The surface this binder covered was a mostly helical stretch near the C-terminal end of its target, rich in leucines and dotted with aromatic and polar side chains. The target was a NusB/RsmB/TIM44 domain-containing protein from a Clostridiales bacterium, and the sequence used may be just one domain of it.

Target sequence: MPQTARETALKILGRCRRDGAFSDALLASAVKEAALSEKDSALCTRLCYGVLQNAALCDFYIDSFSIGRSGKIEPKVRDILRLSVYQILFMDKIPPHAAVSEGVELCKKNSLSRASGFVNALLRKIVSQRDSLPEVPREDGTSYLSVKYSHPRELVGLLLTHFDFDFTEGLLCANNTPYQLLYSLILQN

Starting minibinder, 64 residues in three helices: MSEEEIKEEIIERMKKVLIEFVEKFPGTGGIALHLKKKIEELAEAGNYEEAKKIVEKLEKIVNQ

All structures and binding effects here were computed, so experiments might tell a different story.

In the starting model, the binder's helix 1 lay mainly against the target's Tyr183, Ile186 and Leu187. Helix 2 reached across a broad patch that included the target's Leu159, Leu171 and Leu182, while helix 3 sat beside its Glu154, Leu155, Leu158 and His162. (Every three-digit residue number belongs to the target.) Each mutant was made from the best design so far, called the reference, and compared with it.

The first mutant, Glu44Lys, reversed a charge on helix 2, where the glutamate had no lasting contact with the target. Once the change was made, the predicted interaction was strengthened. The lysine made no lasting contact either, so the contacts did not explain the gain, although a longer-range electrostatic effect is conceivable. This mutant became the reference.

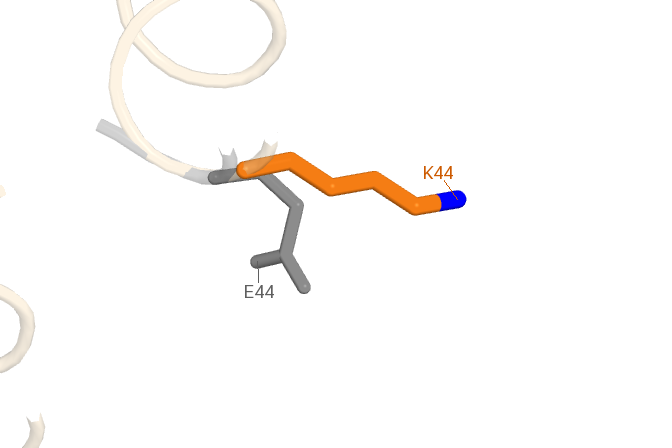
Glu44Lys, with the old side chain in gray and the new one in orange; target residues, blue in the close-ups, are too distant to appear here. Each close-up shows one of several predicted models, with close polar atoms joined by dashes; the text follows the consensus of the predictions, so the two can differ.

Lys15Phe put an aromatic ring on helix 1. The lysine had rested against the target's Leu187 and formed hydrogen bonds to that residue's backbone and to Asn189. In the modelled complex, this change reduced affinity sharply. Phe15 found no stable partner, the binder shifted, and its Leu18 and Ile19 both came away from Ile186. A phenylalanine side chain cannot donate hydrogen bonds, which probably left this part of the helix untethered. Lys15 stayed.

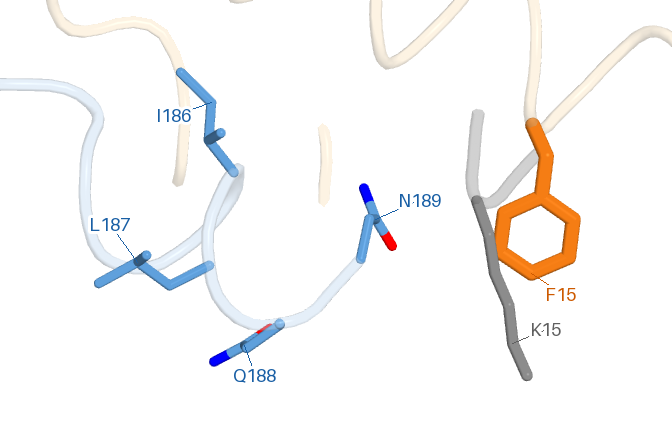
Lys15Phe beside the target's Ile186, Leu187, Gln188 and Asn189.

On helix 2, Leu33Met replaced a leucine that nestled against the target's Leu182 and Leu185. The prediction was that this mutant probably bound far less strongly, and it was set aside. Met33 held neither leucine, and the binder's Lys15 lost its links to Leu187 and Asn189. Methionine is also hydrophobic, but its longer, more flexible chain may have been a poor substitute for a compact, branched one.

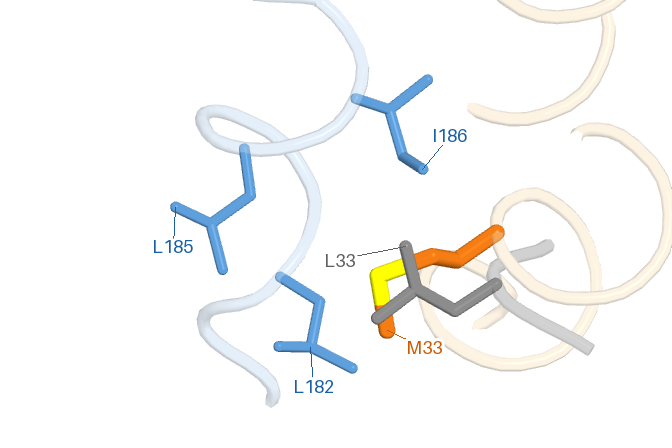
Leu33Met with the target's Leu182, Leu185 and Ile186.

Pro26Ser altered the loop between the first two helices, where the proline only grazed the target's Gln53 and Tyr179. The binder bearing it performed like the reference in the prediction. Ser26 made no persistent contact, and the binder shifted: its Phe25 picked up Leu155 and Leu158 and its Gly27 backbone bonded to Asn175, while Lys15 let go of the target. Those gains and losses may have cancelled out. The reference kept its proline.

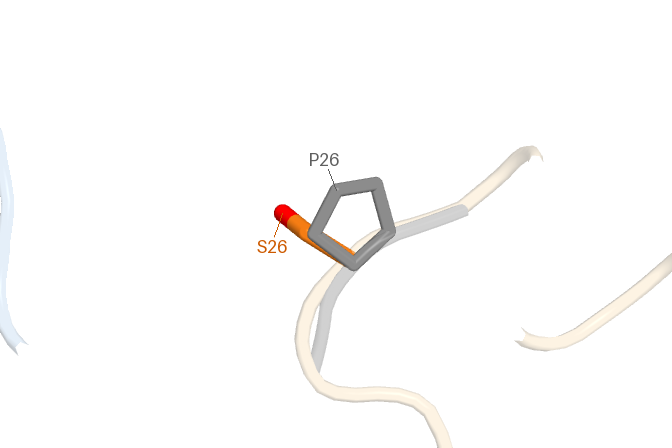
Pro26Ser, with the old binder overlaid on the new pose and no target residue near enough to draw.

Phe21Ala removed a ring from helix 1 that had leaned on the target's Leu155. According to the prediction, this mutant bound better than the reference. Ala21 made no steady contact itself, but a backbone-to-backbone hydrogen bond appeared between the binder's Glu23 and the target's Phe22. Removing the bulk perhaps let the end of the helix settle more favorably. The change was carried forward alongside Glu44Lys.

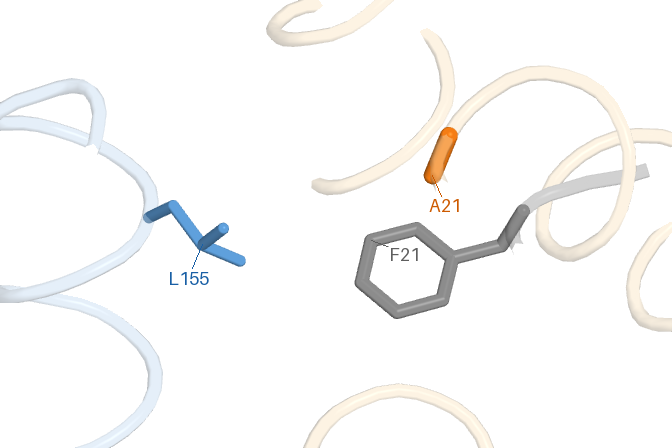
Phe21Ala next to the target's Leu155.

Ile19Tyr changed another helix 1 residue, one that touched the target's Tyr183, Ile186 and Leu187. The mutant showed greatly reduced binding in the model and was dropped. Tyr19 kept none of those contacts, and the binder's Val22 and Glu23 lost their backbone hydrogen bonds to the target. The long, rigid tyrosine side chain likely could not fit the space that isoleucine filled.

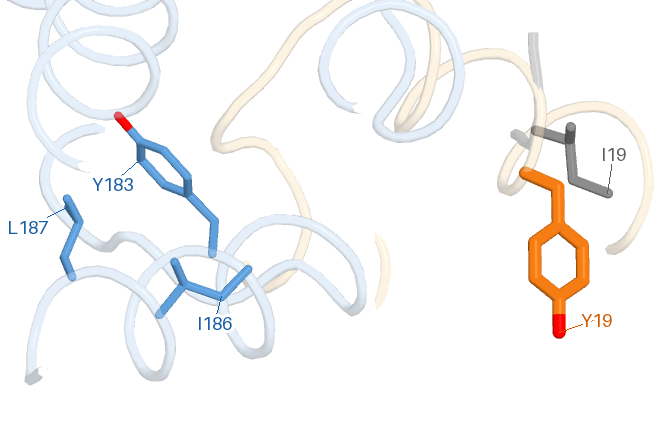
Ile19Tyr with the target's Tyr183, Ile186 and Leu187.

On helix 3, Ile61Met replaced a side chain lying against the target's Glu154 and Leu155. With this change, the computed interaction was badly undermined. Met61 touched Leu158 and His162 instead, and the binder moved, pulling its Val22 off Leu182. The unbranched side chain seemed to favor a different spot along the target helix, at a cost to helix 1. Ile61 was retained.

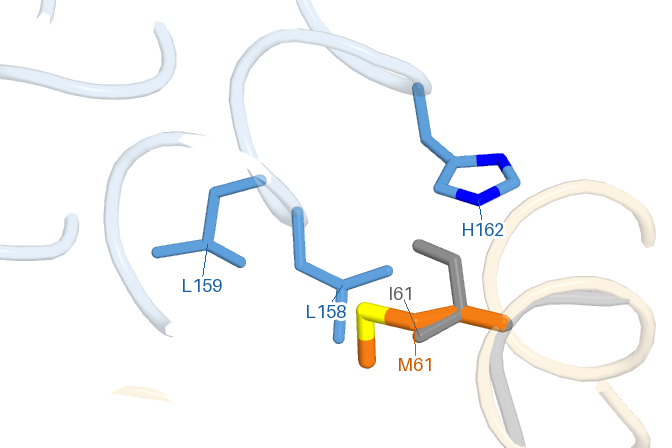
Ile61Met near the target's Leu158, Leu159 and His162, with the old binder overlaid on the new pose.

Lys15Gln swapped the lysine that bonded to the target's Leu187 backbone and Asn189 for an uncharged amide. For the modelled complex, the change was roughly neutral for affinity. Gln15 kept the backbone hydrogen bond and lay against Ile186 and Leu187, though it made no bond to Asn189. This suggested that neither the positive charge nor the Asn189 bond was essential. The reference was unchanged.

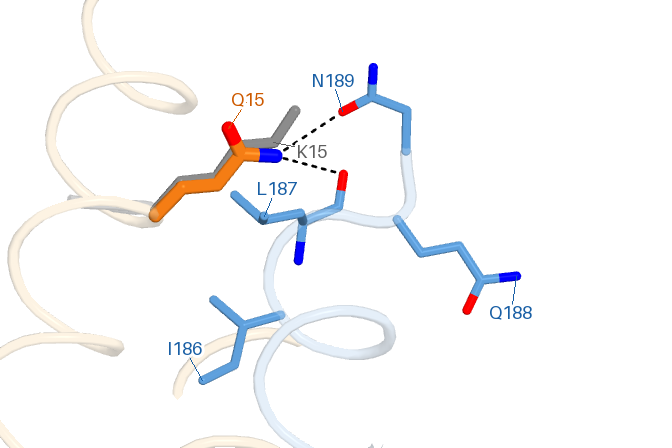
Lys15Gln alongside target residues Ile186 through Asn189.

Lys15Arg gave the same position, with its contacts to Leu187 and Asn189, a larger positively charged group. Going by the model, this mutant probably bound about as strongly as the reference. Arg15 reproduced the lysine's contacts without displacing it from the design. Lysine, glutamine and arginine could all donate a hydrogen bond to the Leu187 backbone, whereas phenylalanine could not, so that ability was likely what mattered.

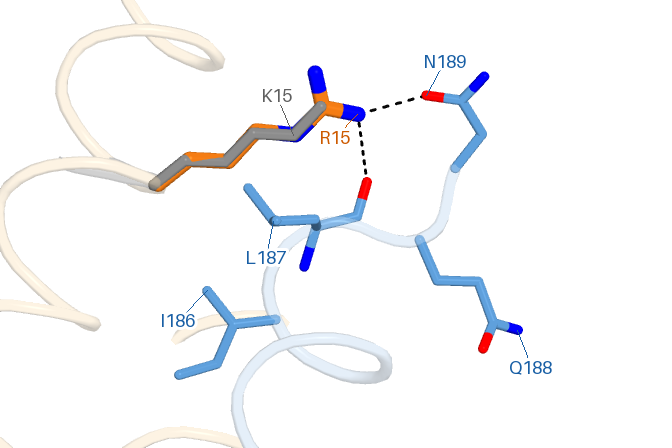
Lys15Arg alongside target residues Ile186 through Asn189.

Lys36Ala shortened a helix 2 lysine that lay across the target's Ile186 and hydrogen-bonded to the backbone of Gln188. The binder bearing it was predicted to underperform the reference by a wide margin. Ala36 had no stable contact, and the binder adopted a different pose altogether. Lysine offers both a greasy stem and a polar tip, and together these may have helped fix the binder's orientation. Lys36 stayed.

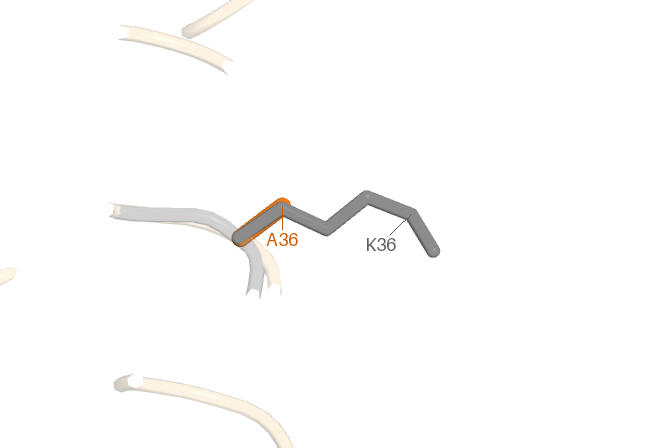
Lys36Ala, with the old binder overlaid on the new pose and no target residue within drawing range.

Val22Tyr enlarged a helix 1 residue that sat among the target's Tyr179, Leu182 and Ile186, with its backbone bonded to Tyr179. According to the prediction, the mutant bound much worse than the reference. Tyr22 still touched Tyr179 and Leu182 but lost Ile186 and the hydrogen bond, and the binder's Glu23 no longer rested on Tyr183. The site was probably too tight for a ring, and the valine was kept.

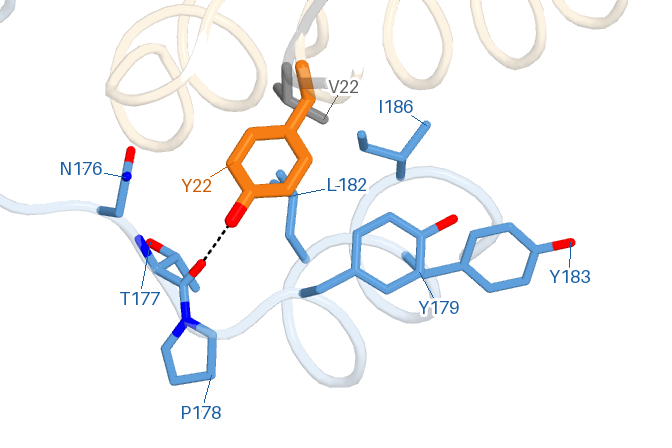
Val22Tyr among target residues including Tyr179, Leu182, Tyr183 and Ile186.

Leu33Tyr placed an aromatic side chain at the helix 2 position that met the target's Leu182 and Leu185. The mutant showed much weaker predicted binding and was not kept. Tyr33 held only Leu185, and although the binder's Gly27 gained backbone hydrogen bonds, its Val22 and Glu23 lost theirs. With both methionine and tyrosine faring poorly, the site appeared to select for leucine's shape.

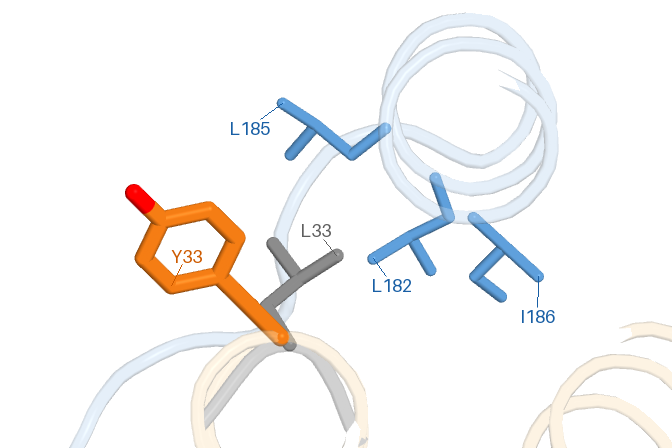
Leu33Tyr with the target's Leu182, Leu185 and Ile186.

Ile54Thr made a helix 3 residue smaller and more polar where it had touched the target's Leu158 and His162. Once it was made, the modelled interaction was severely weakened. Thr54 merely brushed Phe163, and the binder slid, again losing the backbone bonds of its Val22 and Glu23. Threonine may have offered too little hydrophobic surface to keep helix 3 seated. The isoleucine remained.

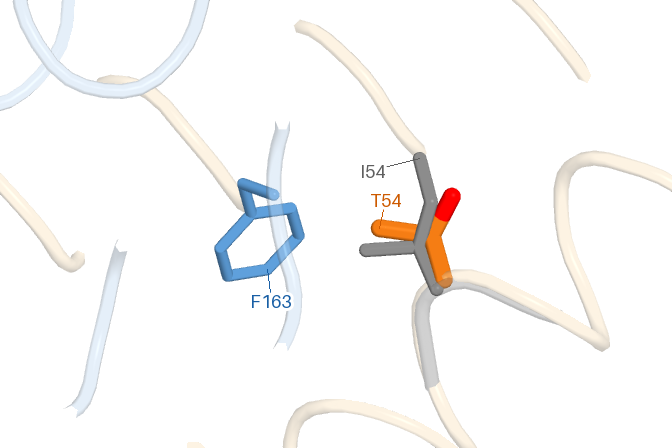
Ile54Thr near the target's Phe163, with the old binder overlaid on the new pose.

Gly29Val added a side chain at the start of helix 2, where the glycine only skimmed the target's Leu182. In the computed complex, this was a strongly affinity-reducing change. Val29 did reach Asn176, Thr177 and Leu182, but the binder's Val22 came off Ile186 and its Glu23 stopped resting on Tyr183. The added bulk plausibly propped helix 1 away from the target, so the new contacts came at too high a price. Gly29 stayed.

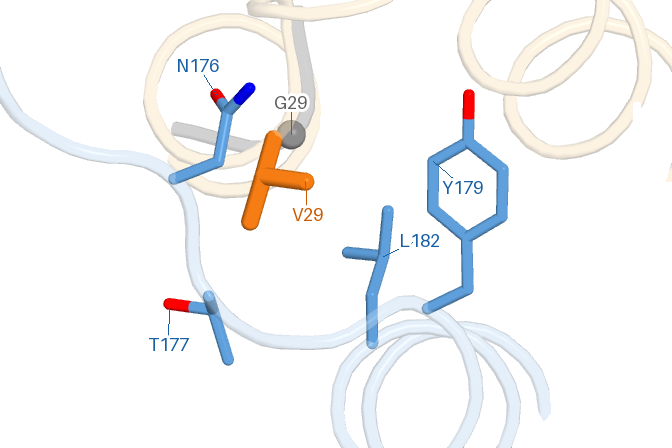
Gly29Val with the target's Asn176, Thr177, Tyr179 and Leu182.

Leu18Met exchanged a helix 1 leucine that touched the target's Ile186. The model indicated that this mutant probably bound far less tightly, and it was discarded. Met18 still touched Ile186, so the local contacts did not explain the drop. Farther away, some contacts formed while the binder's Ile31, Lys38 and Leu58 lost Leu171, His162 and Leu158, respectively. That hinted at a change in how the binder's helices sat together.

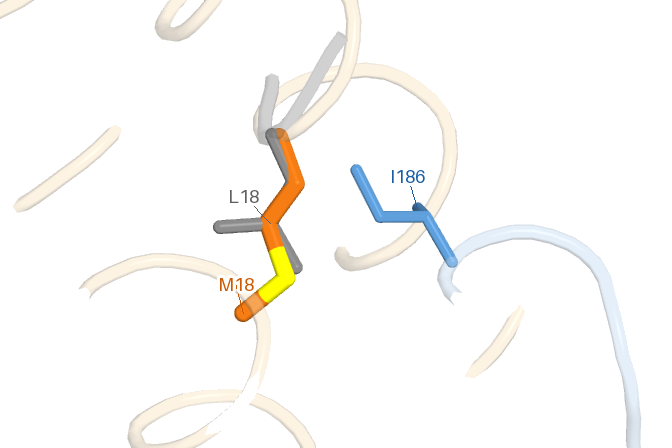
Leu18Met beside the target's Ile186.

Ile31Val trimmed one carbon from a helix 2 residue surrounded by the target's Leu155, Leu159, Leu171 and Leu172. The binder bearing it outperformed the reference in the prediction. Val31 kept all of these but Leu172. Elsewhere in the binder, the Gly27 backbone bonded to His151, Thr28 met Leu155 and Lys36 reached Leu185, although Ile54 lost Leu158. The smaller side chain may have let the neighboring loop draw closer to the target. This mutant became the reference.

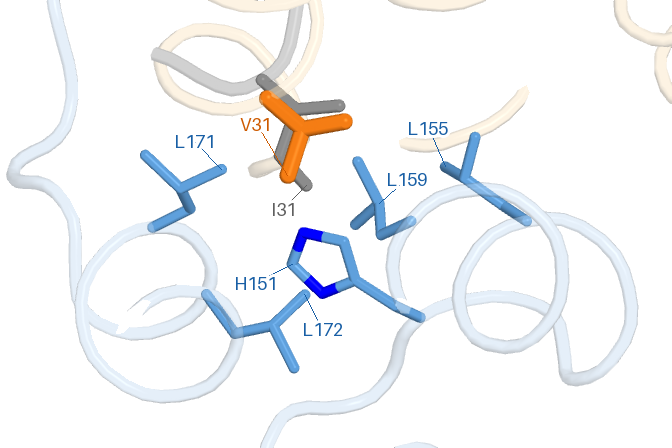
Ile31Val among the target's His151, Leu155, Leu159, Leu171 and Leu172.

Leu18Gln introduced a polar amide where the helix 1 leucine met the target's Ile186. The mutant showed sharply reduced binding in the model and was rejected. Gln18 had no lasting contact, and the binder's Lys15 lost its hold on Leu187 and Asn189. An amide is a poor partner for isoleucine, but since methionine had also fared badly, the position likely depended on leucine's shape as well as its hydrophobicity.

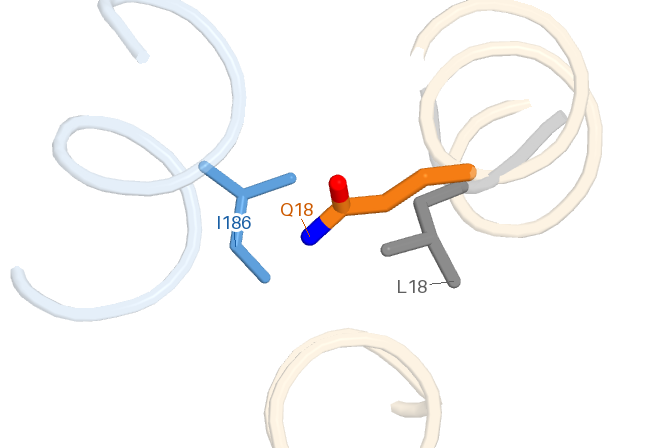
Leu18Gln beside the target's Ile186.

Ile61His set an imidazole ring on helix 3, in place of the isoleucine that lay against the target's Glu154 and Leu155. With this change, the predicted interaction was greatly weakened. The binder could not be placed reliably on the target, so there were no trustworthy contacts to interpret. Together with the methionine result, this suggested a preference for a compact, branched hydrophobic residue, and Ile61 stayed.

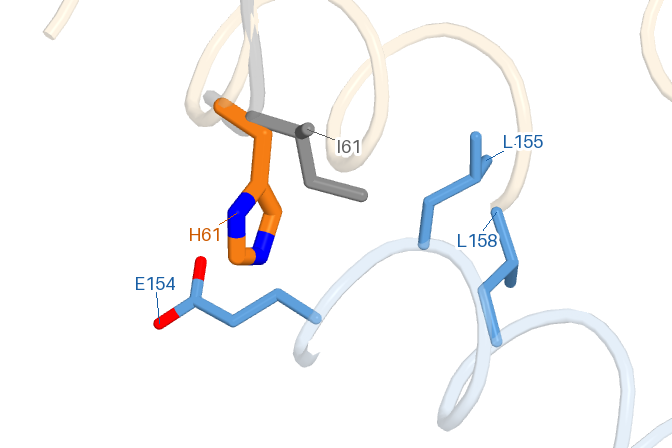
Ile61His, overlaid on the earlier design's pose, with the target's Glu154, Leu155 and Leu158.

The best design overall combined Glu44Lys, Phe21Ala and Ile31Val. It was predicted to bind far better than the starting minibinder, and its interface was modelled with confidence.

Final sequence: MSEEEIKEEIIERMKKVLIEAVEKFPGTGGVALHLKKKIEELAKAGNYEEAKKIVEKLEKIVNQ

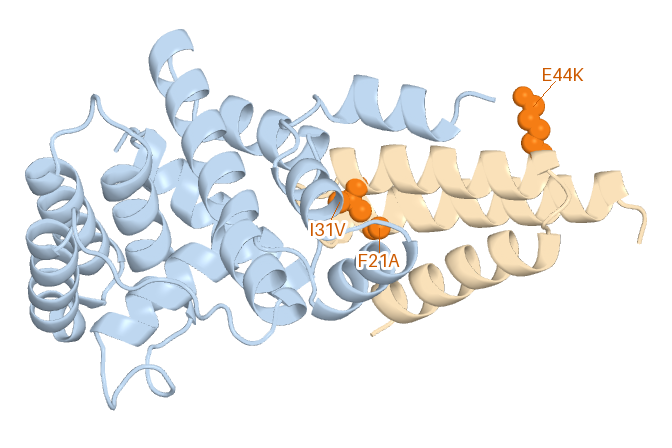
The whole final complex, with the target in pale blue, the binder in pale orange and the side chains that differ from the start as orange spheres.

For this target, the predictions favored compact, branched hydrophobic side chains on two neighboring patches. The binder's Leu18, Ile19, Val22 and Leu33 covered the patch running from the target's Tyr179 to Ile186. Its Val31, Ile54 and Ile61 covered the one around the target's Leu155, Leu159, His162 and Leu171. At the target's C-terminal tail, the models favored long polar side chains able to donate hydrogen bonds to the backbone: lysine, glutamine or arginine at binder position 15, and lysine over alanine at 36.

Around the binder's first loop, the predictions leaned toward small residues, with alanine at 21, glycine at 29 and valine at 31. Serine was tolerated at 26, and lysine was preferred to glutamate at 44, away from the interface. The changes to avoid were aromatic rings at 15, 19, 22, 33 and 61, polar replacements at 18 and 54, and methionine at 18, 33 and 61, where even that seemingly mild swap cost a great deal of predicted affinity.